# Mutating a nanobody against a bacterial four-helix bundle

The target is a bacterial four-helix bundle protein, or possibly one domain of it. The binder, a 115-residue nanobody, sits against a helical surface of mixed charged and nonpolar side chains. All structures and binding effects described here are computed rather than measured.

Target sequence: MKRVYELDVYKLAESLSDMIWHDFDKWNKKVQYTVGYQIIRSSDSIAANIAEGYGRYTPADRKKFYLYSRGSLEETKTWLRKLIRRNVLSESTAKEYKTIIDKLGPKLNAFINSTKA

Starting nanobody: QVQLVESGGGLVQAGGSLRLSCAASGFTLDYRVVAWYRQAPGKEREWVAAIIMVAGITKYADSVKGRFTISRDNAKNTVYLQMNSLKPEDTAVYYCYVTKGGEYWGQGTQVTVSA

Here is the predicted structure of the unmutated complex.
């Protein structure tokens, strides 16, 4: 049985949160203390909820946390949209996030669907 | 026992080239964000380049675009910074940086570019 950190879905979630963590330091204080704080929390929750579900025994418990992970991904997308609208992220940076999210979303959905409640 | 070891620094004349290496041990780089930073004497540490390993996406500071190339060798668990057309203002200690739940830095390698 694979460890959680060997799962592709987990690696993609971690990569997304690491990208955000790295970019956070480049943002001004107003952004850091508002949307920046929120997006760090929501993006870290994507991988954290995968790991929590992976440690649960029953399929129903596991799936519940994987659904929370998907919710955290949607929240992260919302904060990214605000960063784009507020000109915090360049178009090229926005495309980089989109590239990772376009891989992560389908992997997470497949992971959820493979978990039979 | 996470360790990042930089190598490849040295003295070079303006217009020359160097290749820096960052070898990781104790963990794999294969899905991390790996970056190079540099710090000149009396200046703040500044970001130079990064690679998002899971997707192979590379990023560069404006001051080095077109001259520096970040790349990887996953089999050797190593990231490289190829530095071409070096200028005296590139003189700095270059640090490898990785996020892995926290921040990890190498000890740095000196690059000196003489006029």
């Amino acid at each position: 049985m694979k460890r959680v950190y060997e799962l592709d879905v987990y690696k993609l979630a971690e990569s997304l949160s690491d990208m955000i963590w790295h970019d956070f330091d480049k943002w001004n204080k107003k952004v850091q203390y508002t949307v920046g704080y929120q997006i760090i929390r929501s993006s870290d929750s994507i991988a954290a909820n995968i790991a929590e579900g992976y440690g649960r025994y029953t399929p129903a418990d596991r799936k519940k946390f994987y659904l929370y992970s998907r919710g955290s991904l949607e929240e992260t997308k919302t904060w990214l949209r605000k960063l784009i609208r507020r000109n915090v992220l360049s178009e090229s940076t926005a495309k980089e996030y989109k590239t990772i999210i376009d891989k992560l979303g389908p992997k997470l959905n497949a992971f959820i669907n493979s978990t039979k409640a | 026992q996470v360790q990042l070891v930089e190598s490849g620094g040295g003295l070079v004349q303006a217009g020359g080239s160097l290749r820096l290496s960052c070898a990781a041990s104790g963990f794999t780089l294969d899905y991390r964000v790996v970056a190079w930073y540099r710090q000149a004497p009396g200046k703040e540490r500044e970001w130079v380049a990064a690679i998002i390993m899971v997707a192979g996406i590379t990023k560069y500071a404006d001051s080095v675009k077109g001259r520096f190339t970040i790349s990887r060798d996953n089999a050797k668990n190593t990231v490289y910074l190829q530095m071409n057309s070096l200028k005296p203002e590139d003189t700095a200690v270059y640090y490898c940086y990785v996020t892995k739940g926290g921040e990890y830095w190498g000890q740095g390698t000196q690059v000196t570019v003489s006029a």

Numbering is sequential along each chain, not by an antibody scheme. In the starting model, CDR1 residues Asp30 and Arg32 form salt bridges with target Lys11 and Glu14, while Val33 rests on target Asp18 and Met19. CDR2 reaches across to target Asp23, Glu96 and Thr99, and CDR3 lies by target Trp21 and His22. Each round mutates the best design so far, called the reference.

## Round 1: lysine 100 to glycine

Mutating lysine 100 to glycine lowers predicted affinity. This CDR3 lysine has no lasting contact with the target, yet the variant cannot be placed reliably. The contacts do not explain the loss, and the reference stands.

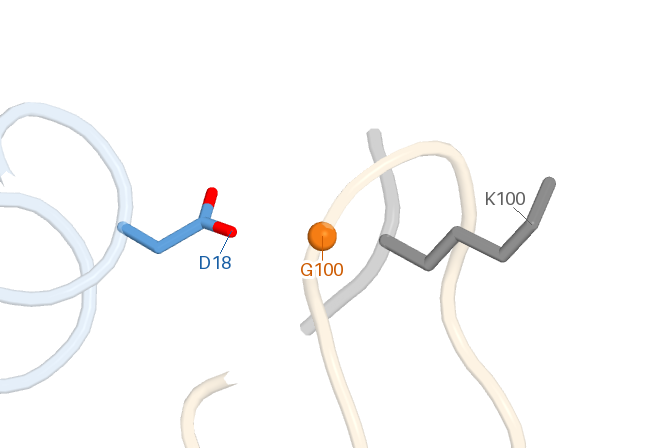
Lysine 100 to glycine near target Asp18, with the old side chain in gray, the new one in orange and target residues in blue. Each close-up shows one of several predicted models, with close polar atoms joined by dashes; some don't hold up in repeat predictions, and the text doesn't count them.

## Round 2: glycine 101 to arginine

Changing glycine 101 to arginine leaves predicted affinity about the same. Neither residue steadily engages the target from this CDR3 position, and the glycine stays.

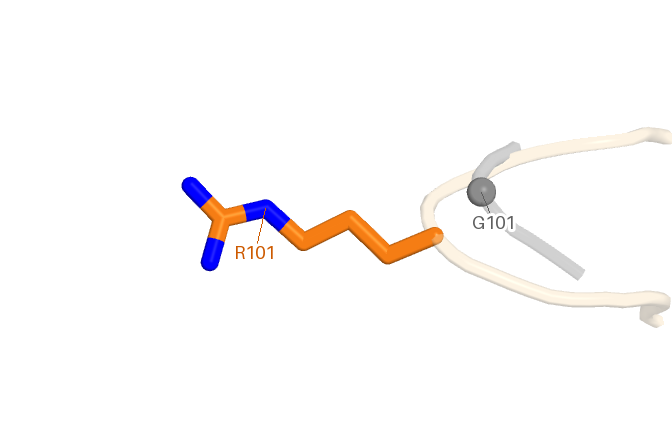
Glycine 101 to arginine, with no target residue close enough to draw.

## Round 3: arginine 32 to tyrosine

With arginine 32 changed to tyrosine, predicted affinity falls sharply. A neutral tyrosine cannot replace the arginine's salt bridge to target Glu14, which may be why the variant's placement becomes uncertain. It is discarded.

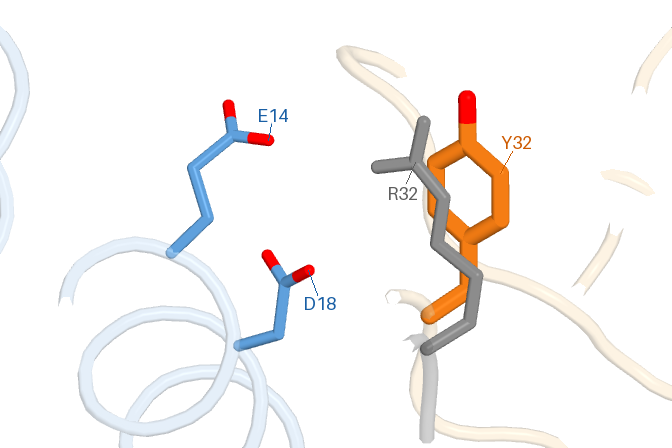
Arginine 32 to tyrosine beside target Glu14 and Asp18.

## Round 4: aspartate 30 to isoleucine and valine 33 to serine

This pair of CDR1 mutations is expected to reduce affinity greatly and is dropped. Isoleucine removes the charge that pairs with target Lys11, and serine offers less nonpolar surface to target Asp18 and Met19. No dependable complex emerges, and either change could be responsible.

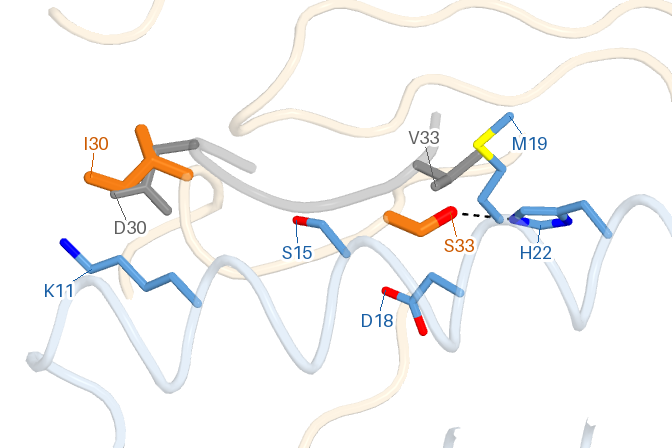
Aspartate 30 to isoleucine and valine 33 to serine, with target Lys11, Ser15, Asp18, Met19 and His22.

## Round 5: tyrosine 31 to valine and arginine 32 to lysine

Predicted affinity falls steeply with these two mutations, and neither is kept. Valine lacks the ring that lies against target Lys11 and Glu14. Lysine retains arginine's charge, but not its broad hydrogen-bonding tip. The binding geometry is unresolved, and the two effects cannot be separated.

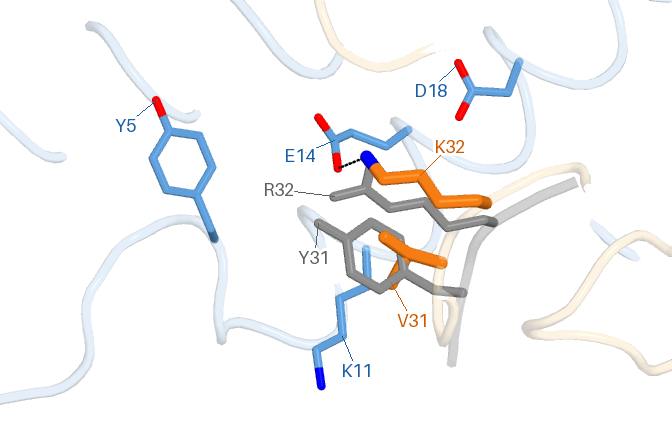
Tyrosine 31 to valine and arginine 32 to lysine, with target Tyr5, Lys11, Glu14 and Asp18.

## Round 6: leucine 29 to phenylalanine and tyrosine 31 to asparagine

Together, these mutations are expected to reduce affinity, so the reference is unchanged. Leu29 has no regular target partner, whereas Tyr31 covers target Lys11 and Glu14. Losing that ring may matter, but a bulkier residue 29 could also distort CDR1, and the variant's placement is too uncertain to tell.

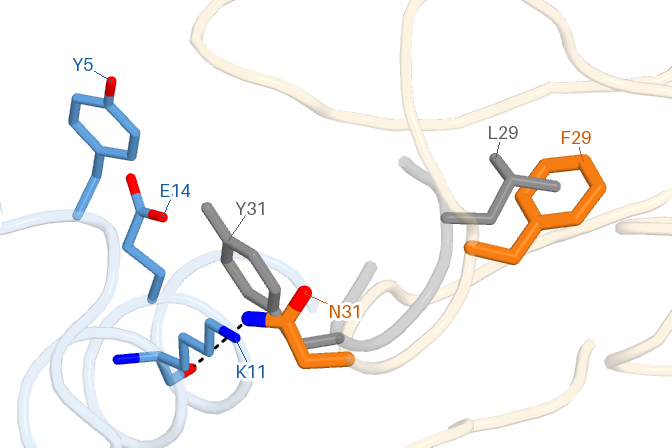
Leucine 29 to phenylalanine and tyrosine 31 to asparagine, with target Tyr5, Lys11 and Glu14.

## Round 7: alanine 35 to glycine and valine 54 to threonine

Predicted affinity falls for this pair, which is set aside. Ala35 only grazes target His22, while Val54 in CDR2 rests on target Leu12 and Ser15. A hydroxyl beside the leucine or a looser backbone at 35 might explain why no reliable complex is found.

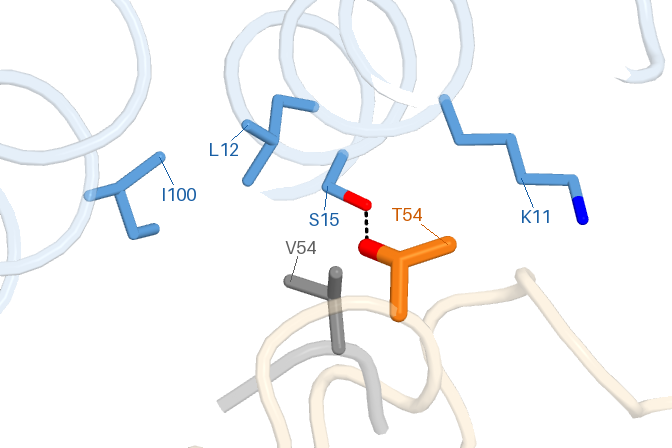
Valine 54 to threonine among target Lys11, Leu12, Ser15 and Ile100.

## Round 8: threonine 99 to glycine

Mutating threonine 99 to glycine raises predicted affinity, and the variant becomes the reference. The threonine presses against target Trp21, which the glycine merely brushes. Since direct contact shrinks, the benefit may come from freeing CDR3 to settle differently.

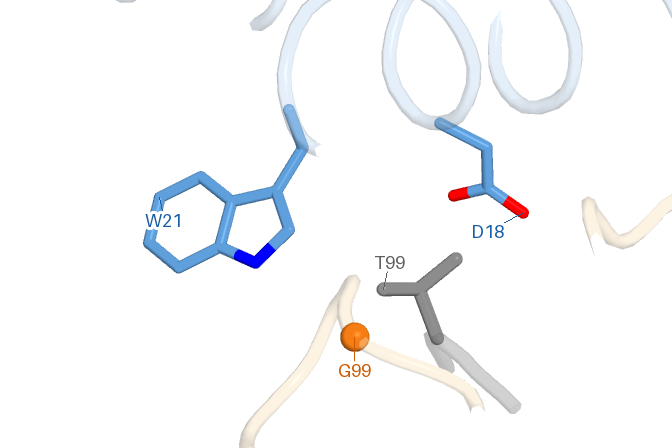
Threonine 99 to glycine near target Asp18 and Trp21.

## Round 9: tyrosine 31 to arginine and glycine 99 to threonine

These mutations are expected to reduce affinity markedly and are rejected. Restoring Thr99 undoes the previous gain, but the starting design holds its place with that threonine, whereas this variant has no clear placement. That implicates Arg31, perhaps because it brings positive charge beside target Lys11.

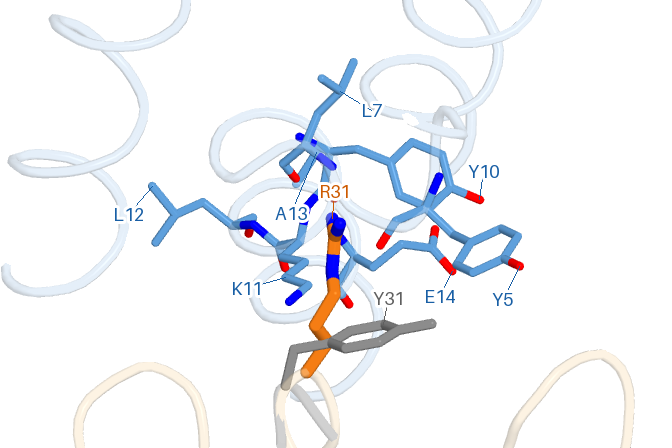
Tyrosine 31 to arginine, laid onto the earlier design's pose, with nearby target residues including Lys11 and Glu14.

## Round 10: lysine 100 to glycine

On the Gly99 background, lysine 100 to glycine causes a large fall in predicted affinity. Here the lysine lies against target Trp21 and forms a salt bridge with target Asp44. Removing it probably costs CDR3 an anchor, as the complex is no longer well defined. Lys100 stays.

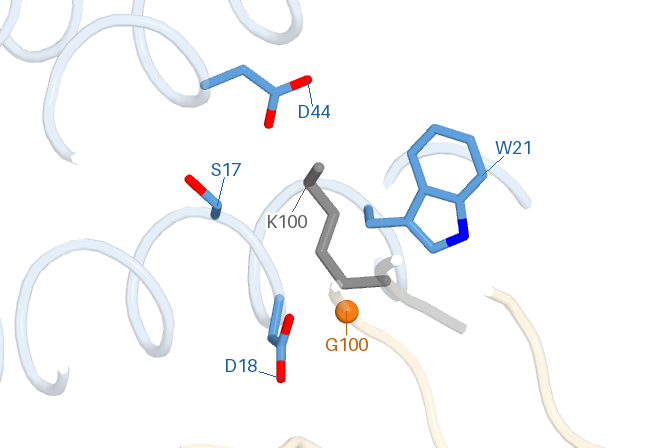
Lysine 100 to glycine, laid onto the earlier design's pose, with target Ser17, Asp18, Trp21 and Asp44.

## Round 11: tyrosine 97 to lysine

Tyrosine 97 to lysine is expected to enhance affinity and is carried forward. This CDR3 position trades a hydrogen bond to target Trp21 for a salt bridge with target Asp25. The charge pairing apparently outweighs the unfavorable approach of binder Glu103 to the same aspartate.

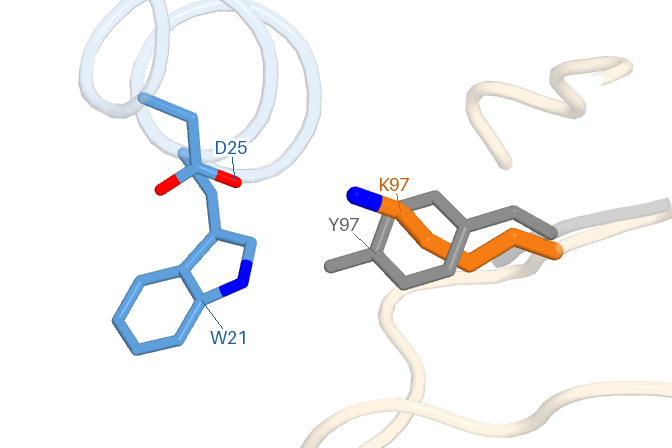
Tyrosine 97 to lysine beside target Trp21 and Asp25.

## Round 12: aspartate 30 to asparagine

Predicted affinity falls substantially when aspartate 30 becomes asparagine. The amide is similar in size but uncharged, and the salt bridge to target Lys11 disappears. Binder Arg32 also loses its bridges to target Glu14 and Asp18, and Val33 its backbone hydrogen bond to Asp18, although Lys100 gains packing on target Trp21. Asp30 seems to hold CDR1 in register and is retained.

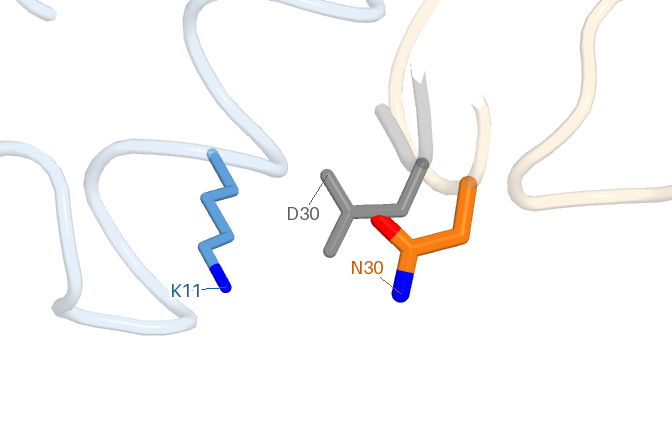
Aspartate 30 to asparagine beside target Lys11.

## Round 13: valine 33 to leucine

Enlarging valine 33 to leucine is expected to reduce affinity. Leucine still touches target Asp18 and His22, but loses the packing on Met19 and the backbone hydrogen bond to Asp18. Binder Ile57 gains target Ile100, while Arg32, Val54 and Lys59 give up contacts with target Glu14, Ser15 and Glu96, respectively. The extra bulk probably shifts the nanobody, and valine remains.

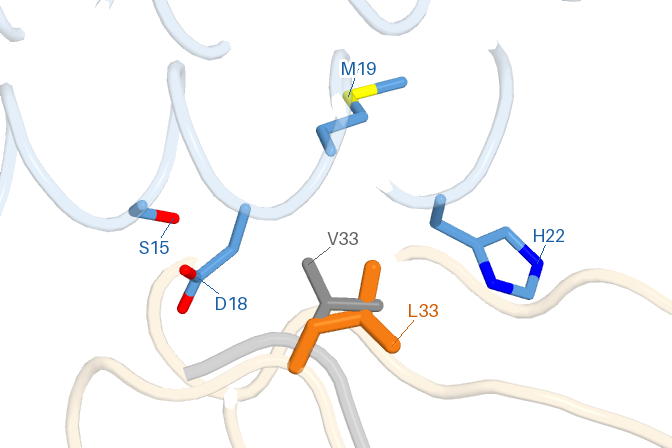
Valine 33 to leucine among target Ser15, Asp18, Met19 and His22.

## Round 14: arginine 32 to tyrosine

On the current reference, arginine 32 to tyrosine brings a steep fall in predicted affinity. The arginine now bridges both Glu14 and Asp18 of the target, and without it the nanobody again lacks a reliable position. This acidic patch appears to need a positive partner, so Arg32 stays.

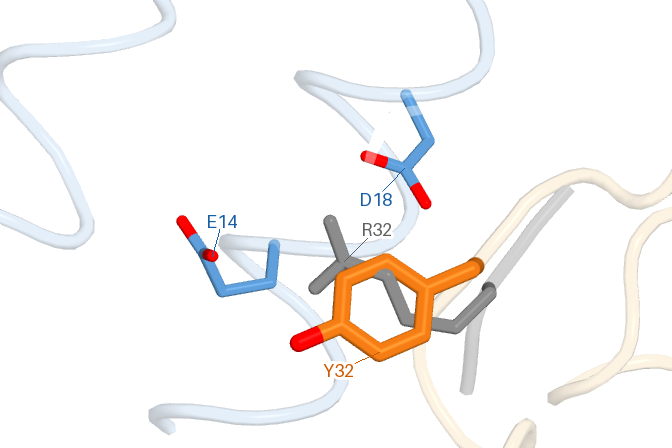
Arginine 32 to tyrosine, laid onto the earlier design's pose, with target Glu14 and Asp18.

## Round 15: tyrosine 31 to histidine and glycine 101 to arginine

Predicted affinity rises with this pair, giving a new reference. Histidine preserves ring packing on target Lys11 and Glu14, adding a hydrogen bond to Glu14 and a backbone hydrogen bond to Ser15. Arg101 only skims target Trp21. The contacts point toward His31, and Arg101 alone made little difference earlier, but neither is isolated on this background.

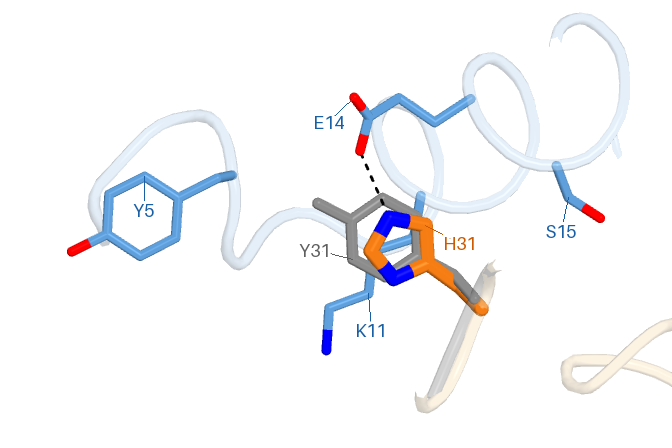
Tyrosine 31 to histidine with target Tyr5, Lys11, Glu14 and Ser15.

## Round 16: lysine 100 to glycine

With His31 and Arg101 present, lysine 100 to glycine is expected to enhance affinity and is adopted. The lysine's salt bridge, now to target Glu14, is lost, but glycine keeps the backbone hydrogen bond to target Trp21 and adds one to Asp18. Binder Arg101 settles against Trp21 and pairs with target Asp44, the role Lys100 plays in round 10. The earlier attempts lack this substitute, which may explain their opposite outcomes.

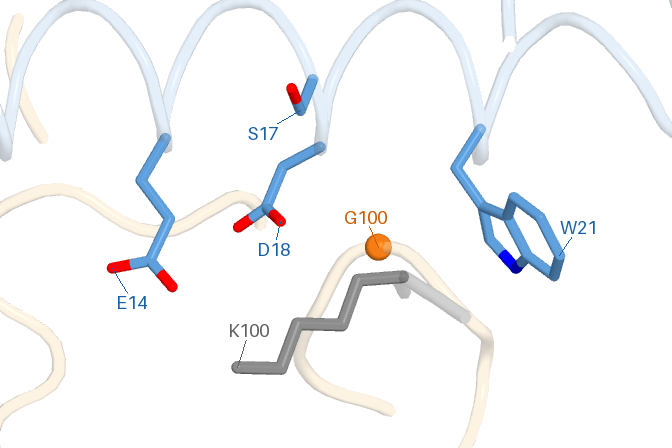
Lysine 100 to glycine with target Glu14, Ser17, Asp18 and Trp21.

## Round 17: isoleucine 57 to methionine

Predicted affinity is essentially unchanged by isoleucine 57 to methionine. The longer CDR2 side chain keeps contact with target Glu96 and Thr99 and also reaches Ile100, though its flexibility may offset that gain. The reference keeps isoleucine.

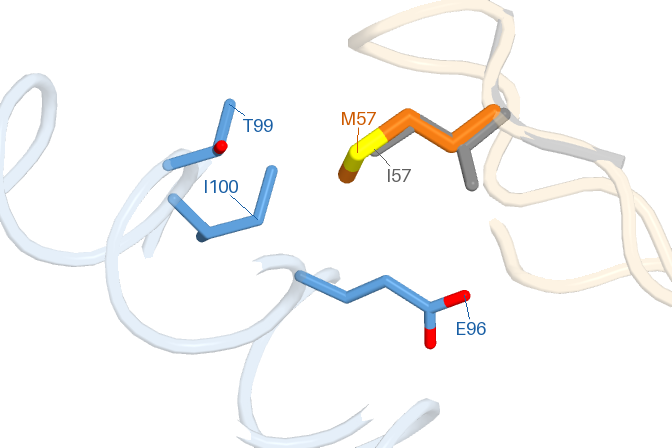
Isoleucine 57 to methionine against target Glu96, Thr99 and Ile100.

## Round 18: aspartate 30 to glutamate and glycine 102 to leucine

This combination is expected to reduce affinity considerably and is not kept. Glutamate preserves the salt bridge to target Lys11, but binder His31 loses its backbone hydrogen bond to target Ser15. Like the glycine, Leu102 has no persistent target contact. The longer acid may displace CDR1, or leucine may constrain CDR3; the pair does not distinguish these possibilities.

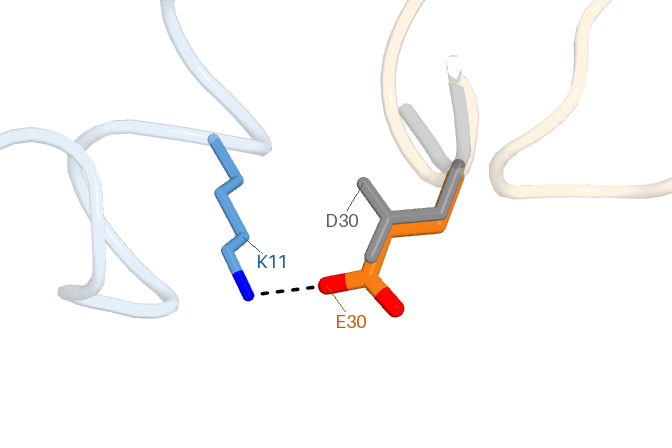
Aspartate 30 to glutamate beside target Lys11.

## The resulting design

The best design is that of round 16, carrying His31, Lys97, Gly99, Gly100 and Arg101. Its interface is modelled with confidence, and its predicted affinity is far above that of the start.

Final nanobody: QVQLVESGGGLVQAGGSLRLSCAASGFTLDHRVVAWYRQAPGKEREWVAAIIMVAGITKYADSVKGRFTISRDNAKNTVYLQMNSLKPEDTAVYYCKVGGRGEYWGQGTQVTVSA

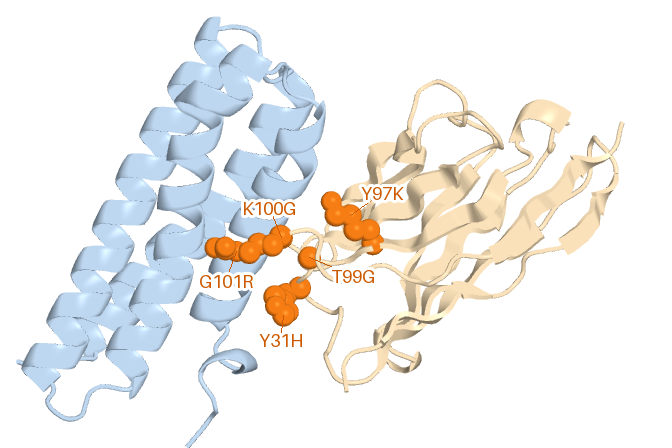
The whole final complex, with the target in pale blue, the binder in pale orange and side chains that differ from the start as orange spheres.

## What the predictions favor at this site

In CDR1, the predictions favor aspartate at 30 opposite target Lys11, a hydrogen-bonding ring at 31 over Lys11 and Glu14, arginine at 32 facing Glu14 and Asp18, and a compact valine at 33 against Asp18, Met19 and His22. Binder Trp47, Ile52 and Ile57 supply packing on target His22, Met19 and Thr99, respectively, while Lys59 pairs with target Asp23 and Glu96. Of these four, only position 57 is varied, and it tolerates methionine.

In CDR3, they favor glycine at 99 and a long, positive side chain that lies on target Trp21 and reaches Asp44. Once Arg101 is available for that role, glycine at 100 suits backbone bonding to the helix. Lysine is preferred at 97, although its bridge to target Asp25 is not among the final contacts.

The changes to avoid, on these predictions, are neutralizing position 30 or 32, placing arginine at 31, enlarging residue 33, and removing Lys100 without a neighboring positive side chain to take over.